Tuning an antibody against MutS

The starting design was an antibody Fv that sat against several loops and a neighbouring helix of its target, using both heavy-chain and light-chain residues. That target was the DNA mismatch repair protein MutS from Acidobacteriota, possibly just one domain of it.

Target sequence: MTEDEQPVELPIEDSIDLHTFAPRDIPDVVASYLEAAQEAGFEEVRIIHGRGIGVQKERVRGVLEKSALVEAFEEATPDRGGWGATVVRLARLRSS

Starting design: VH: EVQLVESGGGLVQPGGSLRLSCAASGFTFSKINMHWVRQAPGKGLEWVAGILGDFLDTYYADSVKGRFTISADTSKNTAYLQMNSLRAEDTAVYYCARYELGPNSLNVYWGQGTLVTVSS VL: DIQMTQSPSSLSASVGDRVTITCRASQDIDDDLAWYQQKPGKAPKLLISWGKTLQSGVPSRFSGSGSGTDFTLTISSLQPEDFATYYCQQYSELPLTFGQGTKVEIK

Computed backbone of the complex, before any changes:
Amino acid sequence: MTEDEQPVELPIEDSIDLHTFAPRDIPDVVASYLEAAQEAGFEEVRIIHGRGIGVQKERVRGVLEKSALVEAFEEATPDRGGWGATVVRLARLRSS
Amino acid sequence: EVQLVESGGGLVQPGGSLRLSCAASGFTFSKINMHWVRQAPGKGLEWVAGILGDFLDTYYADSVKGRFTISADTSKNTAYLQMNSLRAEDTAVYYCARYELGPNSLNVYWGQGTLVTVSS
Amino acid sequence: DIQMTQSPSSLSASVGDRVTITCRASQDIDDDLAWYQQKPGKAPKLLISWGKTLQSGVPSRFSGSGSGTDFTLTISSLQPEDFATYYCQQYSELPLTFGQGTKVEIK
């Protein structure tokens, strides 16, 4: 894995890979990511949680079900990550 | 009552093939989370393959990748393991297992196993 | 891959003894750990999930503890039906991996 060697702010992306986070931190990471992604204007994001028996997938879905930022979510199609990823449609920010 | 019944084991020569079946009953065959786990005589448990999710995604242990294929027929509530290019080290009792996972719960259901012997 | 190292590989004990079996994961698995009991000729039976959650129908003399990398299964007062082989298993990621087993034998 290639890492940045200097302190820079990385731009928010339309996907996040949860494999680099401790399992216990995943709910908070997902919640923070959703806030940042909505602020960045993404309408759809993809959360890559991995392919165990579904432990992290269930934890992610628990956060998504409770989030006011989430309009809908579904399992990714095989070409987008399949079992190991969840596609999330974000709620639109109010414009008026 | 949840029940898993494996079948299809037997004696086969090295290089041969077998197809194992795991018939499921007592639950709705949805939210697929099915696995094959094997146990060589006198040895521990080794995960072999899994089939997961709405799209039936498949995953394999390195020791069987390219030789074994896991599949499922949801209309028959049955999972399968096609085993090709069998080797002596594949000799084992093969169990199918269903993992039922919730946010704070886990149930694992096991069949009674089917013996595969790979021998000249 | 996550390696699971179980200790001891075997032990001899008497009815009524307190038995402790340990399991170490090669990386942090939070509490994604199961304990199984297996008797000869039978499929594994789930005793404990999430490191410490006792499964329905499992006697309260069984308990689990630990999180992260170090886990323990304890049988507080060994009974005749507890002579079996015990396995830990991580289910945090694929491939699913098991400890090598601990055979508990009658002394």

Every statement about binding here rests on computed structures and rankings, not on experiments. Numbering is sequential along each chain, without an antibody scheme.

Heavy-chain Tyr99 and Leu101 and light-chain Tyr91 and Leu96 surrounded the target's Ile53, while heavy-chain Asn33 hydrogen-bonded to its backbone. The second heavy-chain binding loop covered target Glu75 to Pro78 and Trp83, and light-chain aspartates paired with target Arg24 and Arg59. A script made each variant from the best design so far, and swaps were kept only when the ranking improved.

The first variant, heavy-chain G53Q with light-chain Y91N, ranked worse. Gly53 had grazed target Glu75 and Trp83, and Tyr91 had rested against target Ile53 and Val55. The variant could not be placed reliably, so crowding at the glycine and loss of the ring's packing were only possible explanations.

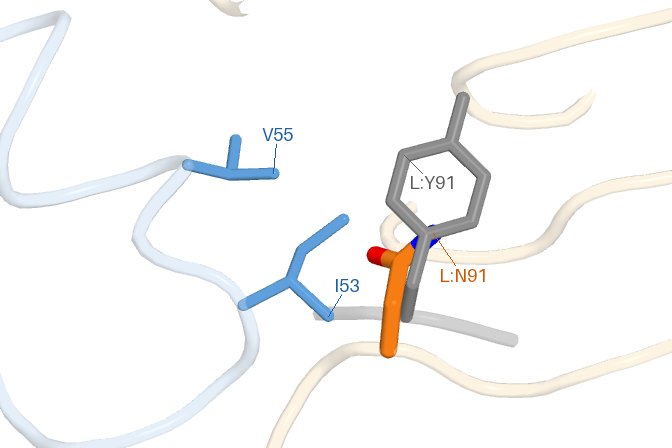
Light-chain Y91N, with the old side chain in gray, the new one in orange, and target Ile53 and Val55 in blue. These views use one predicted model apiece and draw its polar contacts as dashes; the discussion ignores those that don't recur across predictions.

Heavy-chain L52I and L101I left the ranking about level. Position 52 still met target Trp83, while position 101 kept target Ile53, Gly54 and Val55 and added Glu58. Similar hydrophobic side chains apparently did similar work.

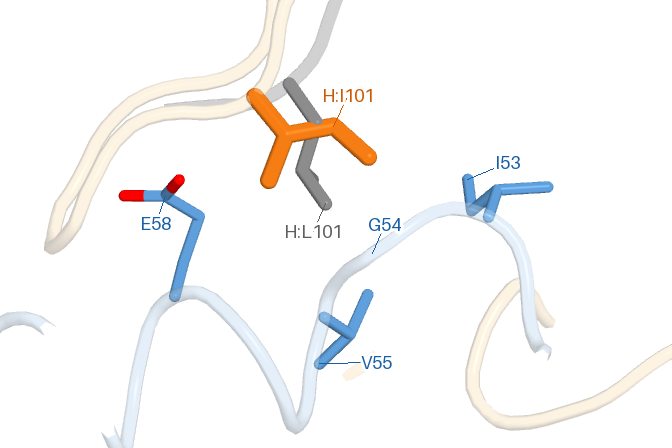
Heavy-chain L101I beside target Ile53, Gly54, Val55 and Glu58.

Heavy-chain F55Y, D57E and N104Y together ranked higher and were kept. Tyr55 held target Thr77 and Pro78 but gave up Glu75 and Ala76. The longer Glu57 retained the hydrogen bond to target Trp83's backbone and reached Gly82. Tyr104 brushed target Pro27 and Arg59, where asparagine had made no lasting contact. Extra reach may have helped, though no swap was isolated.

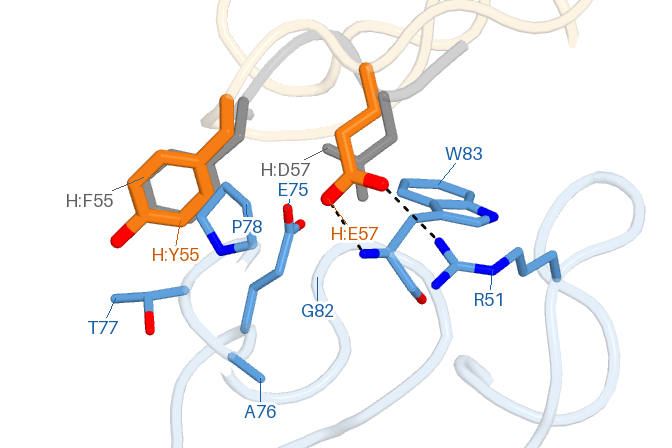
Heavy-chain F55Y and D57E near target Glu75 to Pro78, Gly82 and Trp83.

Pairing heavy-chain L101P with light-chain S92D was predicted to strengthen binding, and both were carried forward. Proline kept target Ile53 and Gly54 and traded Glu58 for Val55, while Asp92, like the serine, only skimmed the target. Heavy-chain Pro103 gained packing and a backbone hydrogen bond with target Arg59, although some light-chain contacts with target Val55 and Arg59 lapsed. Proline restricts the backbone and may have settled the loop into a useful shape.

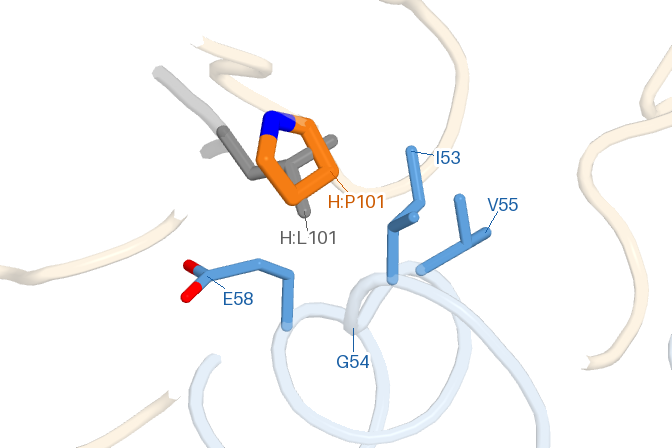
Heavy-chain L101P beside target Ile53, Gly54, Val55 and Glu58.

Heavy-chain Y99F and P101I with light-chain D92M ranked lower. Phe99 still met target Ile53, and Met92 stayed peripheral. Ile101 exchanged target Gly54 for Glu58, and heavy-chain Pro103 lost target Glu58 and Arg59 as the earlier light-chain contacts returned. This reversal suggested that the heavy-chain loop's hold on the helix was the more valuable arrangement.

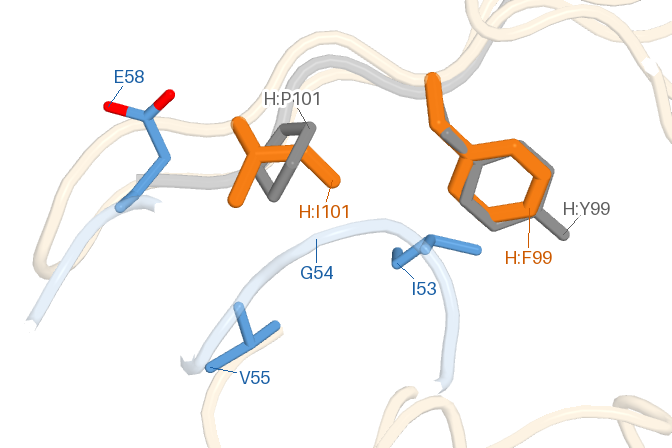
Heavy-chain P101I and Y99F near target Ile53, Gly54, Val55 and Glu58.

Heavy-chain K31E and Y59R with light-chain D32N ranked better, becoming the best design so far. Lys31 had faced a like charge in target Arg61. Glutamate instead formed salt bridges with target Lys57 and Arg61 and leaned on Trp83, despite nearby Glu58 and Glu75. Heavy-chain Arg59 lay against the similarly charged target Arg51, and Asn32 gave up a salt bridge to target Arg59. The charge reversal was a plausible contributor, but the gain belonged to the trio.

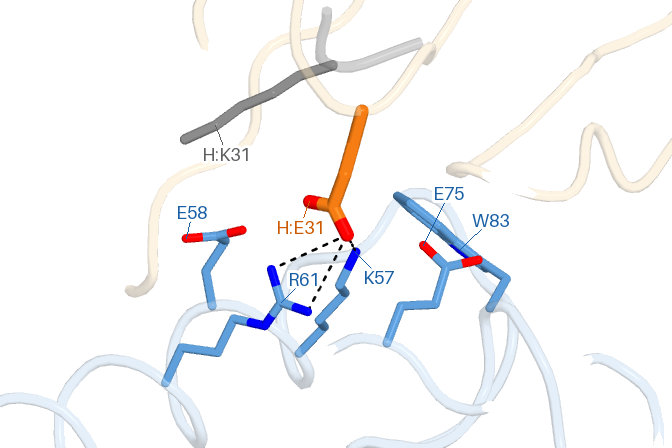
Heavy-chain K31E among target Lys57, Glu58, Arg61, Glu75 and Trp83.

With heavy-chain N33K, H35F and E57Y, the design ranked far worse. Lys33 paired with target Glu58, and Phe35 pressed on target Ile53. However, the hydrogen bonds to the target backbone at Ile53 and Trp83 disappeared, as did a salt bridge that Glu57 had by then formed with target Arg51. The new contacts seemed poor substitutes for these polar links.

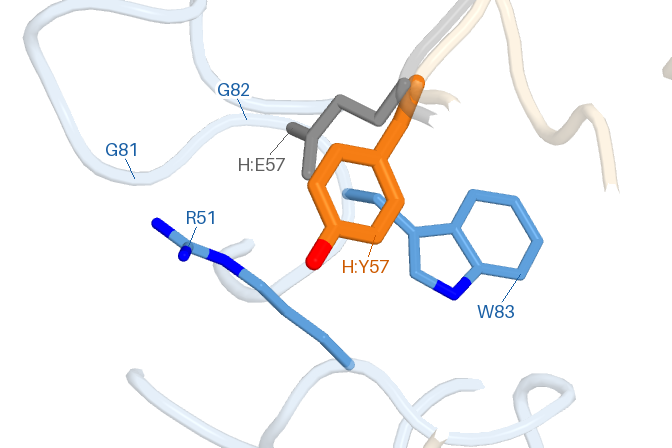
Heavy-chain E57Y beside target Arg51, Gly81, Gly82 and Trp83.

Heavy-chain I32P and D54H with light-chain L96P ranked about the same. Position 32 lost only a marginal contact, His54 preserved the backbone hydrogen bond with target Glu75, and Pro96 still met target Ile53. Removing the negative charge beside Glu75 brought no evident benefit in this combination.

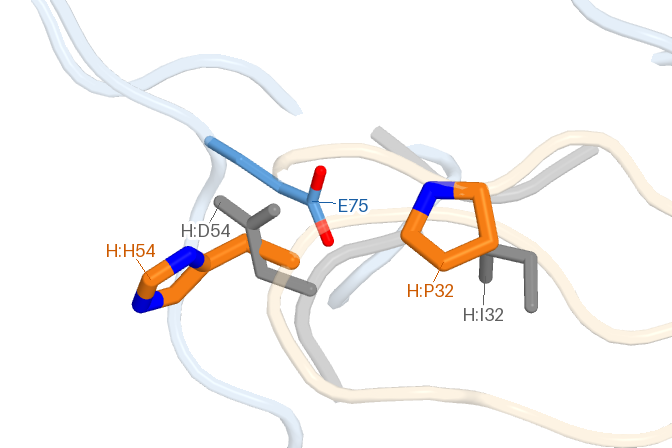
Heavy-chain D54H and I32P with target Glu75.

Heavy-chain L52Y, G53K and P103R were predicted to weaken binding sharply. Tyr52 stayed on target Trp83, but Lys53 brought positive charge near target Lys57 and Arg61. Arg103 reached target Glu65 while losing the backbone hydrogen bond to target Arg59, and heavy-chain Asp54 lost its own to target Glu75. Repulsion and displaced loops may both have contributed.

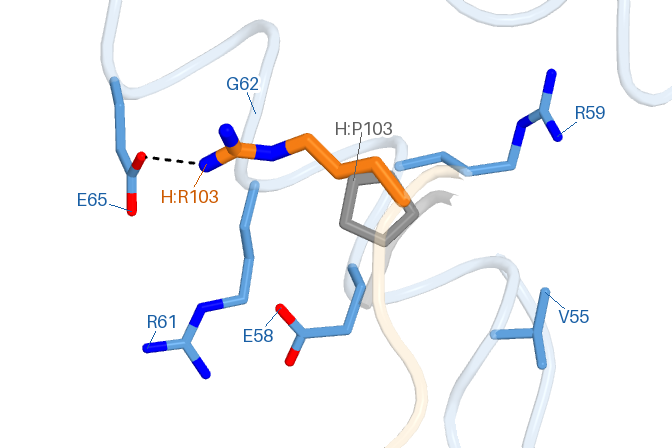
Heavy-chain P103R near target Glu58, Arg59, Gly62 and Glu65.

A variant carrying heavy-chain E31D, E57W and L106W ranked much lower. The shorter Asp31 lost the salt bridges to target Lys57 and Arg61, suggesting that reach mattered alongside charge. Trp57 touched target Arg51 and Trp83 without glutamate's salt bridge or hydrogen bond. Fuller packing by Trp106 against target Ile53 and Val55 did not compensate.

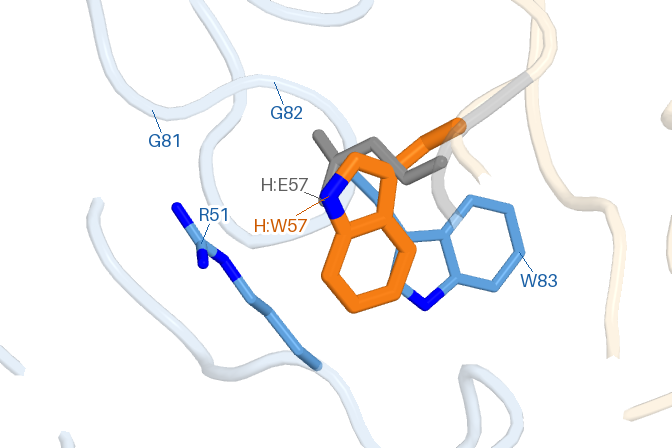
Heavy-chain E57W beside target Arg51, Gly81, Gly82 and Trp83.

Heavy-chain D54R, Y55H and Y99M made little difference to the ranking. Arg54 kept the backbone hydrogen bond with target Glu75, His55 covered the same residues as tyrosine, and Met99 remained against target Ile53. These positions appeared tolerant when their contacts survived.

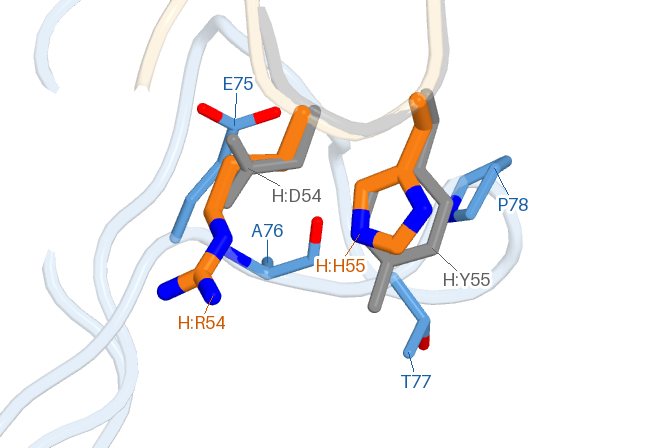
Heavy-chain Y55H and D54R along target Glu75 to Pro78.

Heavy-chain N33I and P101M with light-chain Y91M ranked far lower. Ile33 met target Trp83, but its nonpolar side chain could not replace the hydrogen bond to target Ile53. Met91 lost target Val55. Although Met101 added target Glu58, heavy-chain Pro103 and Tyr104 lost their packing against the helix, hinting at a disturbed loop.

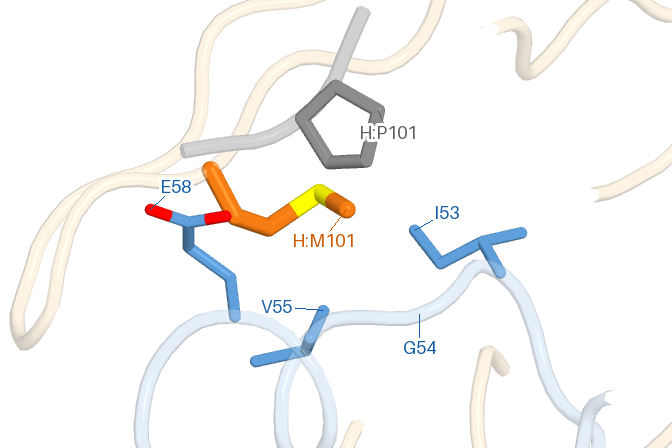
Heavy-chain P101M beside target Ile53, Gly54, Val55 and Glu58.

Combining heavy-chain L52M, Y55R and Y104D was predicted to weaken binding greatly. Met52 kept target Trp83, Arg55 left target Pro78 and hydrogen-bonded to nearby backbone, and Asp104 replaced packing against target Arg59 with a salt bridge. Light-chain Asp30 lost its own bridge to that arginine. The two rings may have been worth more than the new polar contacts.

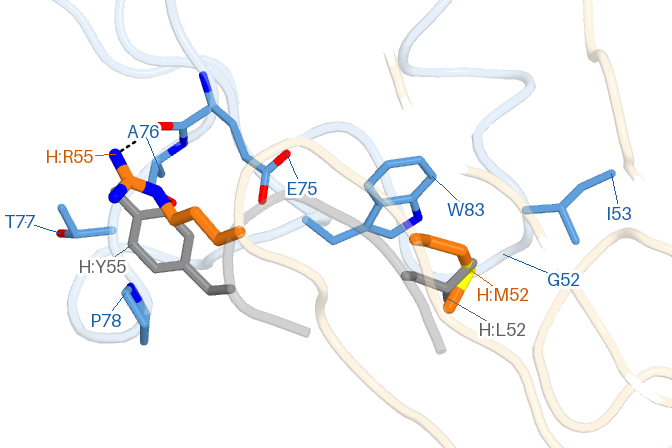
Heavy-chain Y55R and L52M near target Glu75 to Pro78 and Trp83.

Heavy-chain Y99W and G102I with light-chain Y91W ranked much worse. The tryptophans reached only the target residues that the tyrosines had, and Ile102 made no stable contact where glycine had skimmed the helix. Heavy-chain Pro101 lost target Gly54 and Pro103 lost target Glu58. Added bulk may have shifted the loop, outweighing new light-chain salt bridges.

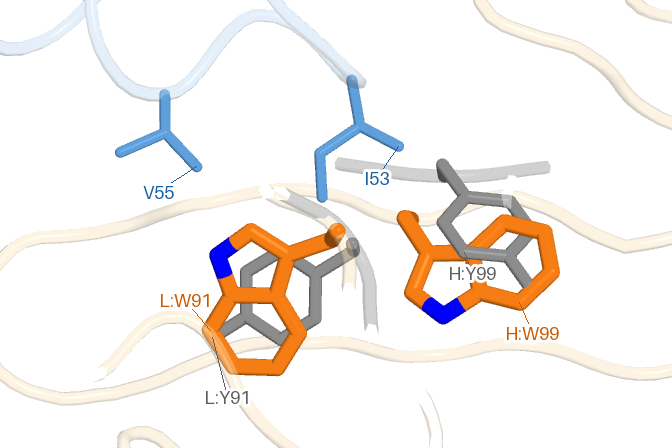
Light-chain Y91W and heavy-chain Y99W around target Ile53 and Val55.

After heavy-chain I32W, D54K and Y55H, the ranking was essentially unchanged. Trp32 remained at the fringe, and His55 preserved tyrosine's contacts. Lys54 kept the backbone hydrogen bond with target Glu75 and added a salt bridge to target Glu74, suggesting that charge at position 54 counted for little.

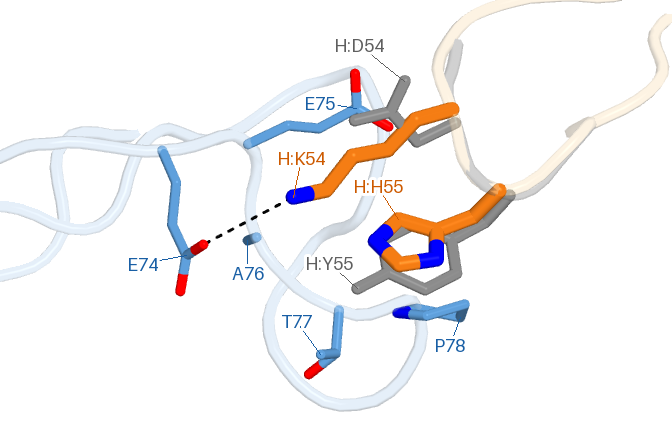
Heavy-chain Y55H and D54K along target Glu74 to Pro78.

Heavy-chain G53Y and P101Y ranked far worse. Large rings replaced the glycine beside target Trp83 and the proline against target Ile53 to Val55. Crowding was plausible, but the modelled placement was too uncertain to show new contacts.

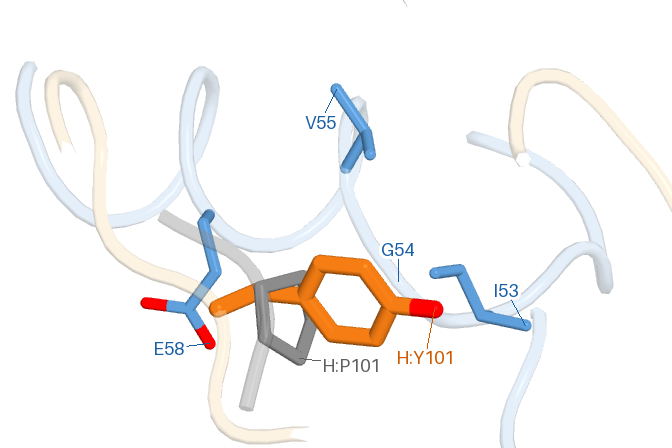
Heavy-chain P101Y, laid onto the earlier design's pose, with target Ile53, Gly54, Val55 and Glu58.

Heavy-chain Y55F and R59Y with light-chain N32D, all returns to starting residues, ranked much lower. Phe55 kept tyrosine's contacts, Tyr59 only grazed target Arg51 where arginine had packed, and position 32 stayed marginal. These modest changes did not explain so large a drop, which cautioned against crediting heavy-chain K31E alone for the earlier gain.

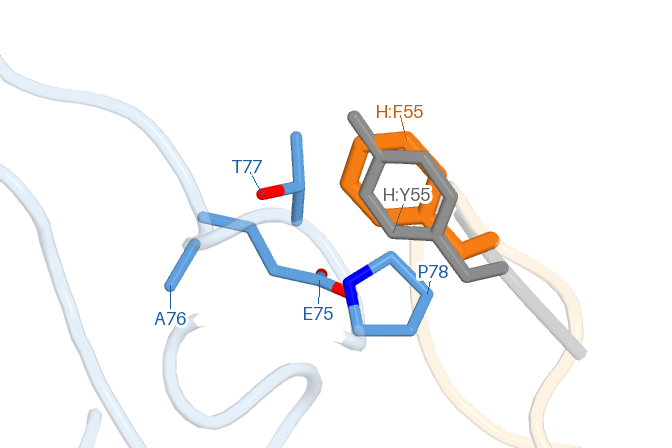
Heavy-chain Y55F along target Glu75 to Pro78.

The best design overall was the sixth variant, carrying heavy-chain K31E, F55Y, D57E, Y59R, L101P and N104Y with light-chain D32N and S92D. It ranked far higher than the start, with moderate confidence in its predicted interface.

Final design: VH: EVQLVESGGGLVQPGGSLRLSCAASGFTFSEINMHWVRQAPGKGLEWVAGILGDYLETRYADSVKGRFTISADTSKNTAYLQMNSLRAEDTAVYYCARYEPGPYSLNVYWGQGTLVTVSS VL: DIQMTQSPSSLSASVGDRVTITCRASQDIDDNLAWYQQKPGKAPKLLISWGKTLQSGVPSRFSGSGSGTDFTLTISSLQPEDFATYYCQQYDELPLTFGQGTKVEIK

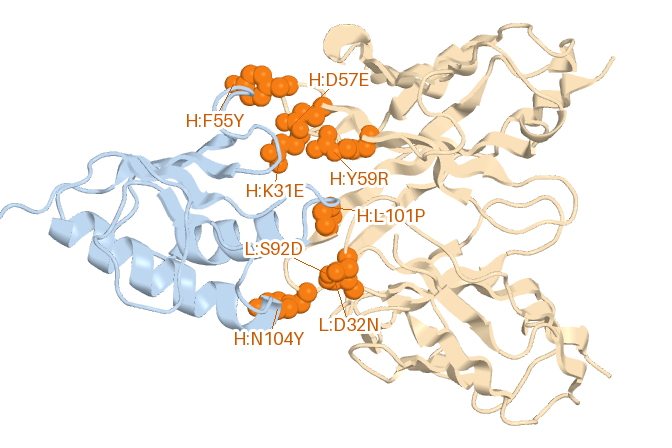
The whole final complex, with the target in pale blue, the binder in pale orange and side chains that differ from the start as orange spheres.

For this target, the predictions favored a snug hydrophobic surround for Ile53 and Val55, built from heavy-chain Tyr99 and Pro101 and light-chain Tyr91 and Leu96, with heavy-chain Pro103 and Tyr104 against target Arg59. They also favored well-placed polar groups on the heavy chain: Asn33 for the target's Ile53 backbone, Glu57 for its Arg51 and Trp83 backbone, and Glu31 for its Lys57 and Arg61. Heavy-chain Tyr55 and Arg59 and light-chain Asn32 were best retained as a set, although histidine was tolerated at 55, and heavy-chain position 54 accepted either charge.

The predictions disfavored variants that enlarged heavy-chain Gly53 or Gly102, replaced Pro101 or Pro103, shortened Glu31, or traded the hydrogen bonds of Asn33 and Glu57 for bulk. Every variant replacing light-chain Tyr91 also ranked lower. Because swaps always came in groups, these preferences remained inferences about individual positions.